# Substitutions in a minibinder against an *Austropuccinia psidii* protein

The target is the Ty3 transposon capsid-like protein domain-containing protein of *Austropuccinia psidii* MF-1.

Target sequence: MKAPECFDGTQPFKVRNFIQSCQLIFHNDPENFSEDRKKVLYATSFLVGRASKWIEPYLSNLKNKDSSYLLNSWPLFESQLLALFRDPNDFRKAEAELDGLRMKEGGYVALYISDFRSLALIIGDWGERALIHHFRKGLVSRILDQLASHLSNIDYLQDLMDVSLELNTRYHERQKEKNHHQEKKPEASKSNSSHHKNSSSSGHKK

Starting binder: SAEREQPTWIVQLFLIDLRARFERAREAGDRAGMREARDEYESDLDSYEGLLPEKTRRRSRAFLERAKRV

All structures, and all gains or losses in binding, are computed rather than measured.

## L13V

Binder L13, in helix 1, packs against target R117, L121, L157 and M161, and its backbone hydrogen-bonds to R117. With valine here, predicted binding is weaker than for the starting design. The variant cannot be placed reliably, but valine is probably too short to fill this largely hydrophobic site.

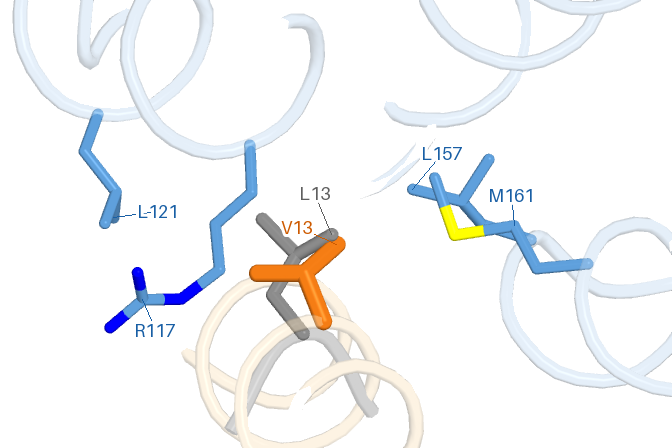
L13V beside target R117, L121, L157 and M161, with the old side chain gray, the new one orange and target residues blue. In every panel, a dashed line is a polar contact in that particular model; the text counts only contacts that most of the models share.

## W9L and T56F

Binder W9, in helix 1, rests on target E128 and L131, while binder T56, in helix 3, touches target Q158 and hydrogen-bonds to D159. The variant scores below the starting design. No dependable pose emerges, so losing either the large indole or the hydroxyl could be responsible.

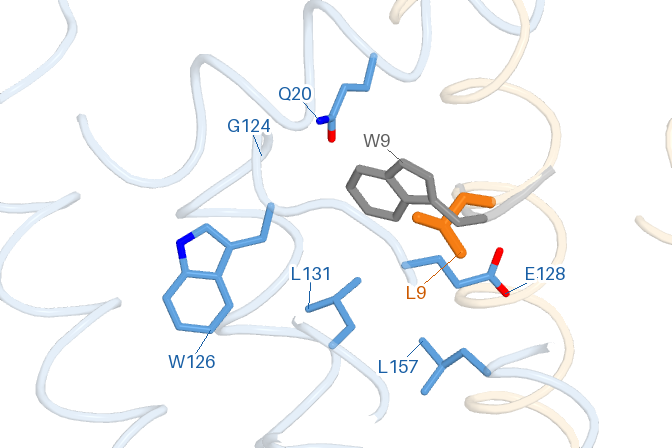
W9L near target G124, W126, E128 and L131.

## I16V and R69M

In helix 1, binder I16 contacts target I113, M161 and D162; binder R69, in helix 3, has no lasting partner. Predicted affinity is higher, and this variant becomes the running best.

In a shifted pose, V16 meets target I113, Q158 and M161, and binder W9 gains contact with target A120 and a hydrogen bond to the W126 backbone. M69 stays unengaged. The smaller valine may let helix 1 settle better, although neither substitution is tested alone.

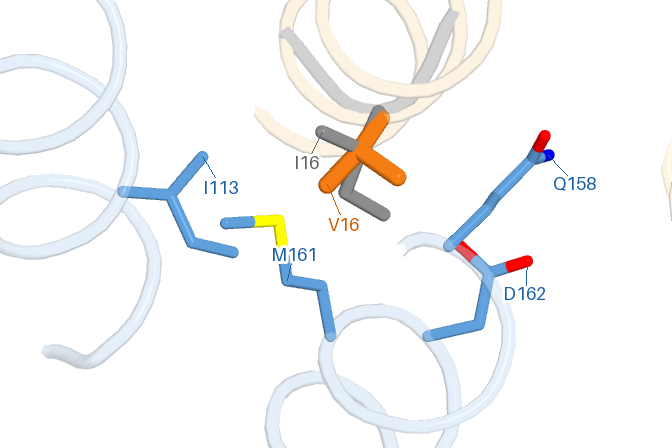
I16V among target I113, Q158, M161 and D162, with the old binder overlaid on the new pose.

## E27A and A28N

Further along helix 1, binder E27 only grazes target Y108 and K176, and binder A28 makes no persistent contact. Predicted binding is essentially unchanged, and the pair is not kept. Neither new residue engages the target, suggesting that these positions matter little, although the pose shifts and binder D17 loses its salt bridge to target R117.

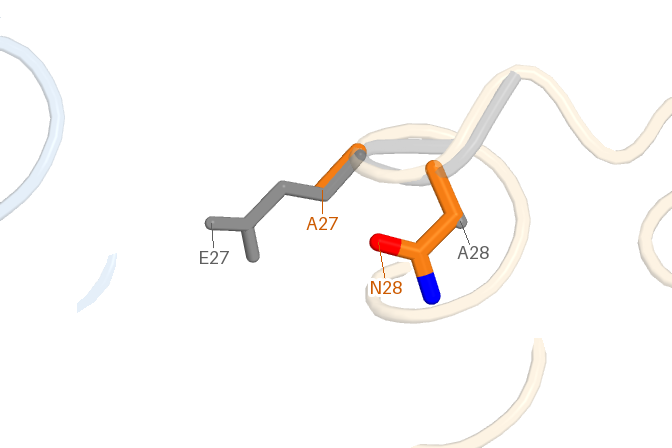
E27A and A28N, with the old binder overlaid on the new pose and no target residue near enough to draw.

## F14W and A20W

Both sites lie in helix 1, where F14 touches target P75 and L121, and binder A20 touches target A110 and L165. The variant scores far below the running best. W14 retains only target P75 and W20 only target A110, while a shift costs binder R19 its packing against target D162, L165 and E166. One or both tryptophans are probably too bulky.

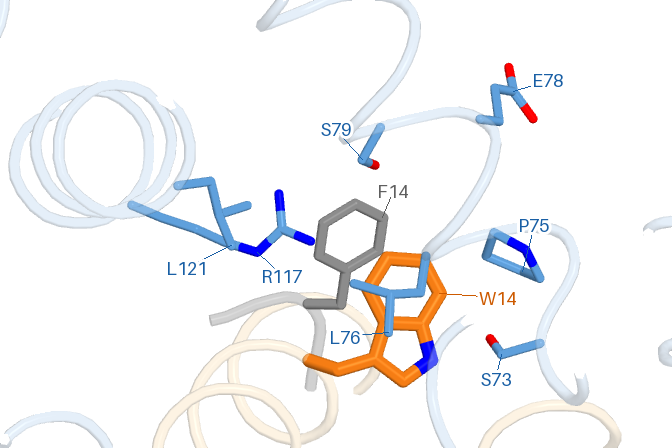
F14W near target P75, L76, R117 and L121.

## V11A and R19E

Binder V11 has no steady partner, whereas R19, also in helix 1, lies against target L165 and forms salt bridges with D162 and E166. These substitutions are expected to reduce affinity greatly. The binder adopts a different pose, with A11 on target L24 and E19 merely brushing target A110. Repulsion between glutamate and the acidic patch is a plausible cause, though V11A may contribute.

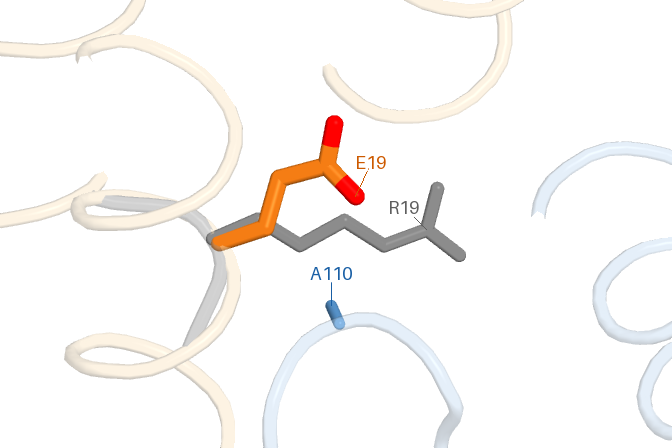
R19E near target A110, with the old binder overlaid on the new pose.

## I10L and P53K

Binder I10, in helix 1, contacts target S79 and L121, and the binder's loop residue P53 rests on target Y156. Predicted binding is much weaker. K53 still reaches target Y156, but the pose shifts and L10 meets target Q20, L24 and L121. Leucine's different branching may fit poorly, or the loop may miss proline's rigidity.

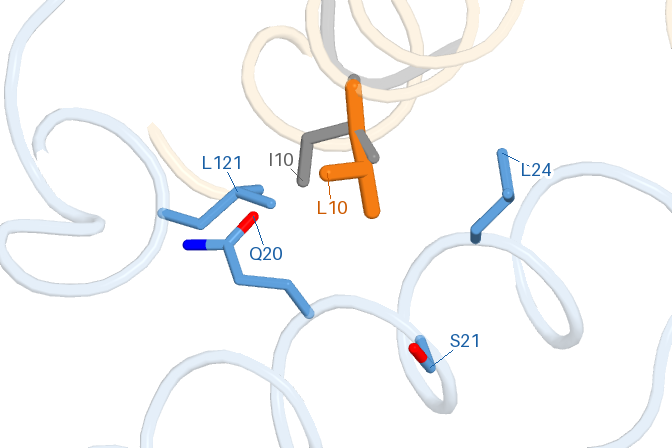
I10L with target Q20, L24 and L121, the old binder overlaid on the new pose.

## I10V

Binder I10, still against target S79 and L121, now loses one carbon. Predicted binding is improved, and I10V joins the running best. V10 keeps both partners and adds target P75 and L76; binder F14 gains contact with target R117 as binder D17 loses its salt bridge there. A compact, β-branched side chain appears to suit this surface.

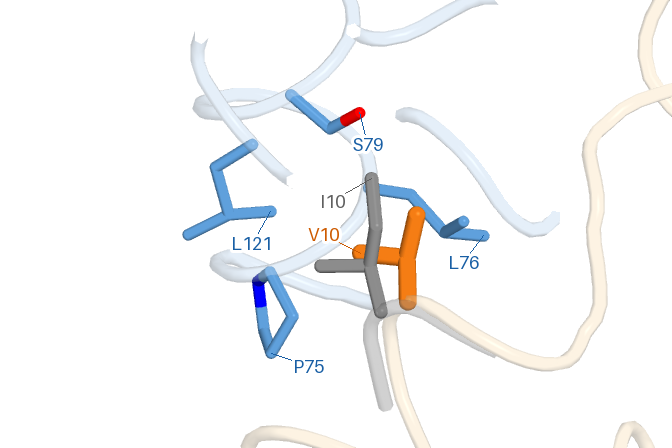
I10V among target P75, L76, S79 and L121.

## F14V and R19N

Binder F14 lies against target P75, R117 and L121, while binder R19 pairs with target D162 and E166 and touches L165. The variant scores about level with the running best and is not adopted. V14 keeps only target P75, and N19 hydrogen-bonds to target D162 and touches L165. Neither the ring nor the salt bridges seem indispensable, unless opposing effects cancel.

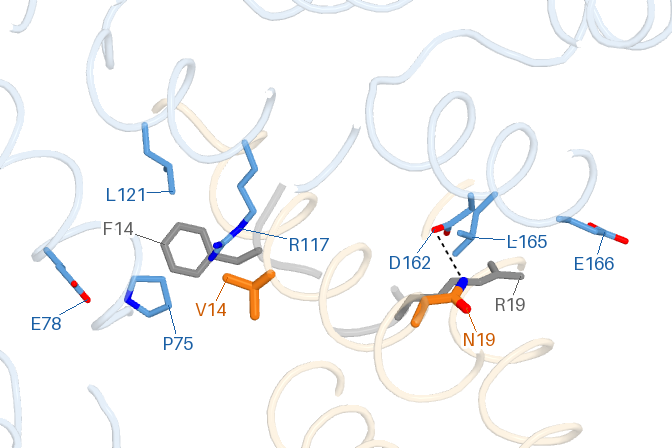
R19N and F14V with target P75, R117, L121, D162, L165 and E166.

## S47R

Binder S47, in helix 2, makes only glancing contact with target N72. Arginine gives lower predicted affinity. It skims target D36, Y69 and N72 without forming a salt bridge; elsewhere, binder Y48 gains target S73 and binder F14 loses target L121. These contacts do not clearly explain the decline.

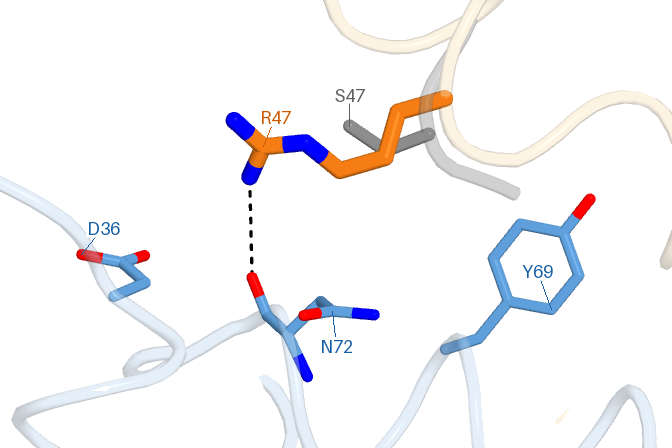
S47R near target D36, Y69 and N72.

## P7L and A20I

In helix 1, P7 scarcely reaches target L76, and binder A20 sits on target A110. The pair is expected to enhance affinity, and both are carried forward.

L7 packs against target L76 and Q80, and I20 spans target A110, I113 and L165. Binder E3 also gains a hydrogen bond to target Y58, and binder R4 a salt bridge to target D66. Added hydrophobic packing probably helps, and removing proline may steady the helix, but the contributions cannot be separated.

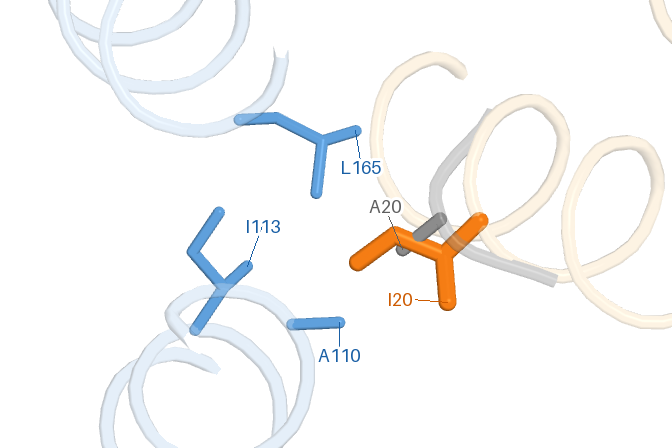
A20I beside target A110, I113 and L165.

## I20S and P53S

Serine replaces both binder I20, which covers target A110, I113 and L165, and binder P53, on target Y156. Predicted affinity is far lower. S53 preserves its contact, whereas S20 only brushes target A110 and L165. A small polar residue likely leaves this hydrophobic patch poorly covered, though a looser loop may also matter.

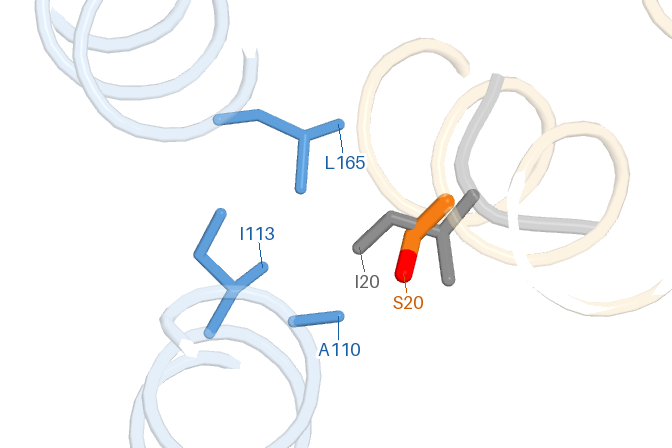
I20S beside target A110, I113 and L165.

## E3K and G50S

Binder E3, in helix 1, hydrogen-bonds to target Y58, as the backbone of binder G50, in helix 2, does to target Y69. Predicted binding is reduced. Both bonds vanish in a shifted pose, where K3 forms a salt bridge with target E78, S50 grazes target H27, and binder R4 leaves target D66. The new ion pair apparently does not repay these losses.

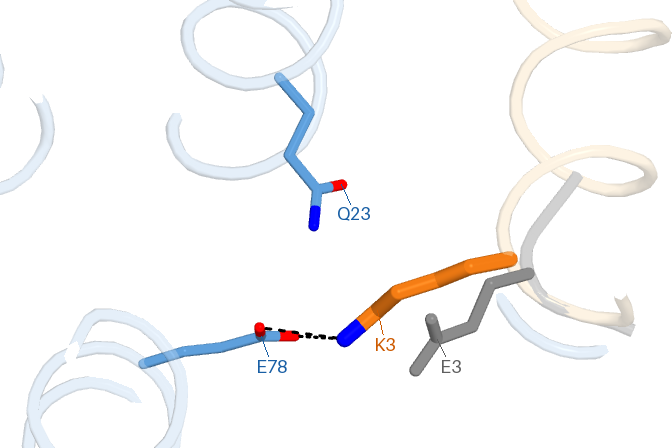
E3K near target Q23 and E78, with the old binder overlaid on the new pose.

## W9F and S60A

Binder W9 contacts target A120, G124, E128 and L131 and hydrogen-bonds to the W126 backbone; binder S60, in helix 3, hydrogen-bonds to target Q158. This variant scores far below the running best. F9 retains only target A120 and L131, and A60 hardly reaches target Q158. Each substitution removes a hydrogen-bonding group, which, with the smaller ring, may explain the drop.

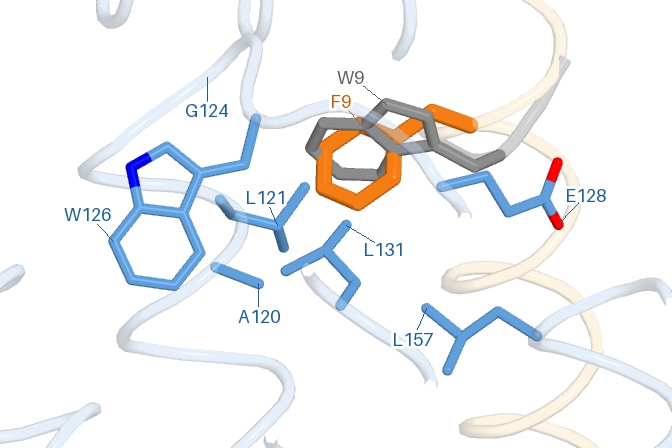
W9F among target A120, G124, W126, E128 and L131.

## Q6E and R19Y

In helix 1, Q6 lightly touches target Q80 and G124 to W126, while binder R19 bridges to target D162 and E166. Much weaker binding is predicted. The pose shifts: E6 forms a salt bridge with target R16 and a hydrogen bond with Q20, and Y19 contacts only target L165. Glutamate may draw the helix out of position, or tyrosine may suit the acidic patch poorly.

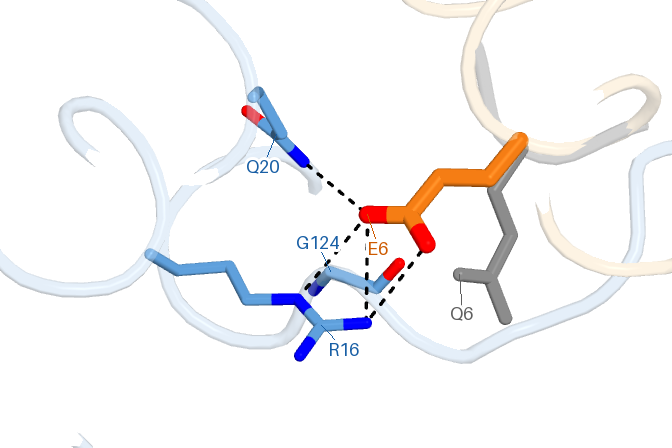
Q6E with target R16, Q20 and G124, the old binder overlaid on the new pose.

## R66E

Binder R66, in helix 3, forms a salt bridge with target E166. Reversing its charge leaves predicted affinity about the same, and arginine stays. E66 finds no regular partner, so the bridge seems to add little, as is common for ion pairs exposed to water.

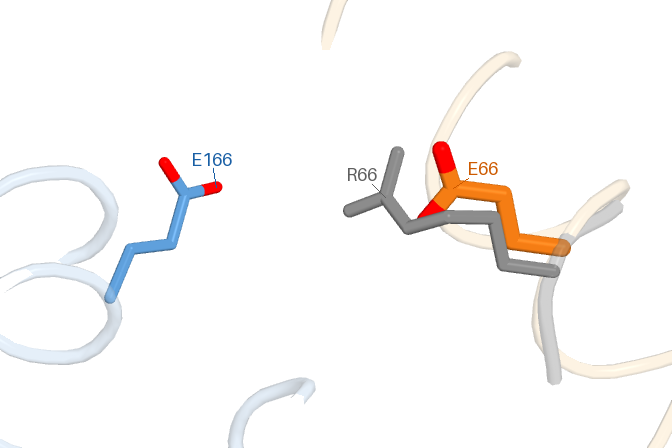
R66E near target E166.

## L13E

Binder L13 remains packed against target R117, L121, L157 and M161. With glutamate, predicted binding is sharply reduced. As with valine, no reliable pose results. The site probably needs leucine's nonpolar bulk, and burying a charge would be costly despite the nearby arginine.

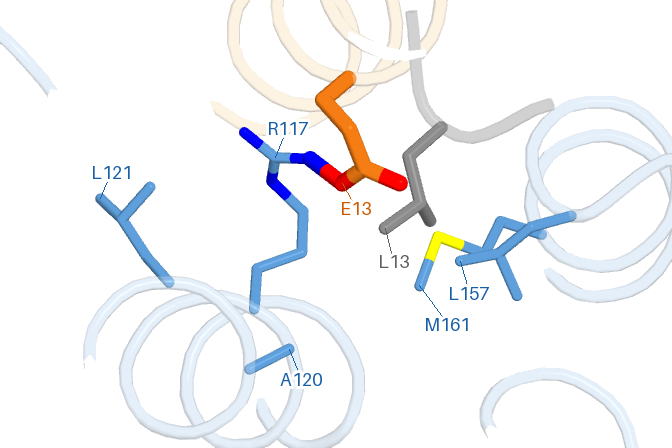
L13E among target R117, A120, L121, L157 and M161.

## The design with P7L, I10V, I16V, A20I and R69M

The overall best scores far above the starting design, and its interface is predicted with confidence.

Final binder: SAEREQLTWVVQLFLVDLRIRFERAREAGDRAGMREARDEYESDLDSYEGLLPEKTRRRSRAFLERAKMV

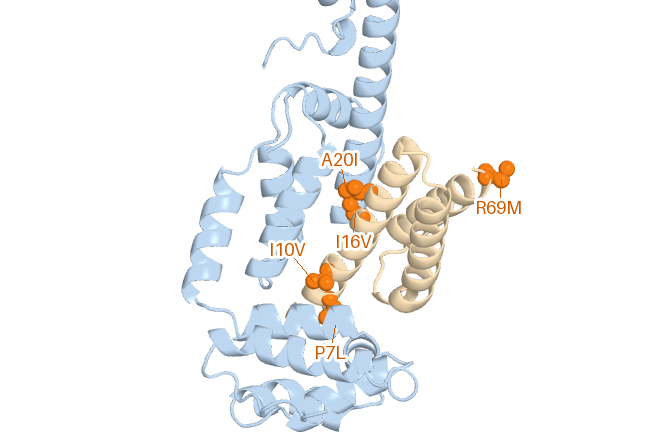
The final complex, with the target pale blue, the binder pale orange and substituted side chains as orange spheres.

The predictions favor a hydrophobic face on binder helix 1, with each side chain sized to its site. Single substitutions support leucine at 13, against target L121, L157 and M161, and valine at 10, against target L76 and L121. Paired substitutions suggest leucine at 7, a hydrogen-bonding tryptophan at 9, valine at 16 and isoleucine at 20.

Around this face, binder Q12, T56 and S60 supply hydrogen bonds to the target's L157 to D159 stretch, although their individual worth is untested. Binder position 19 appears to want a hydrogen-bond donor for target D162, either arginine or asparagine, while positions 27, 28 and 66 seem permissive.

The predictions disfavor valine or glutamate at binder position 13 and arginine at 47. Less certainly, because the substitutions come in pairs, they argue against a smaller residue at 9, leucine at 10, tryptophan at 14 or 20, serine at 20, glutamate or tyrosine at 19, and replacing proline at 53.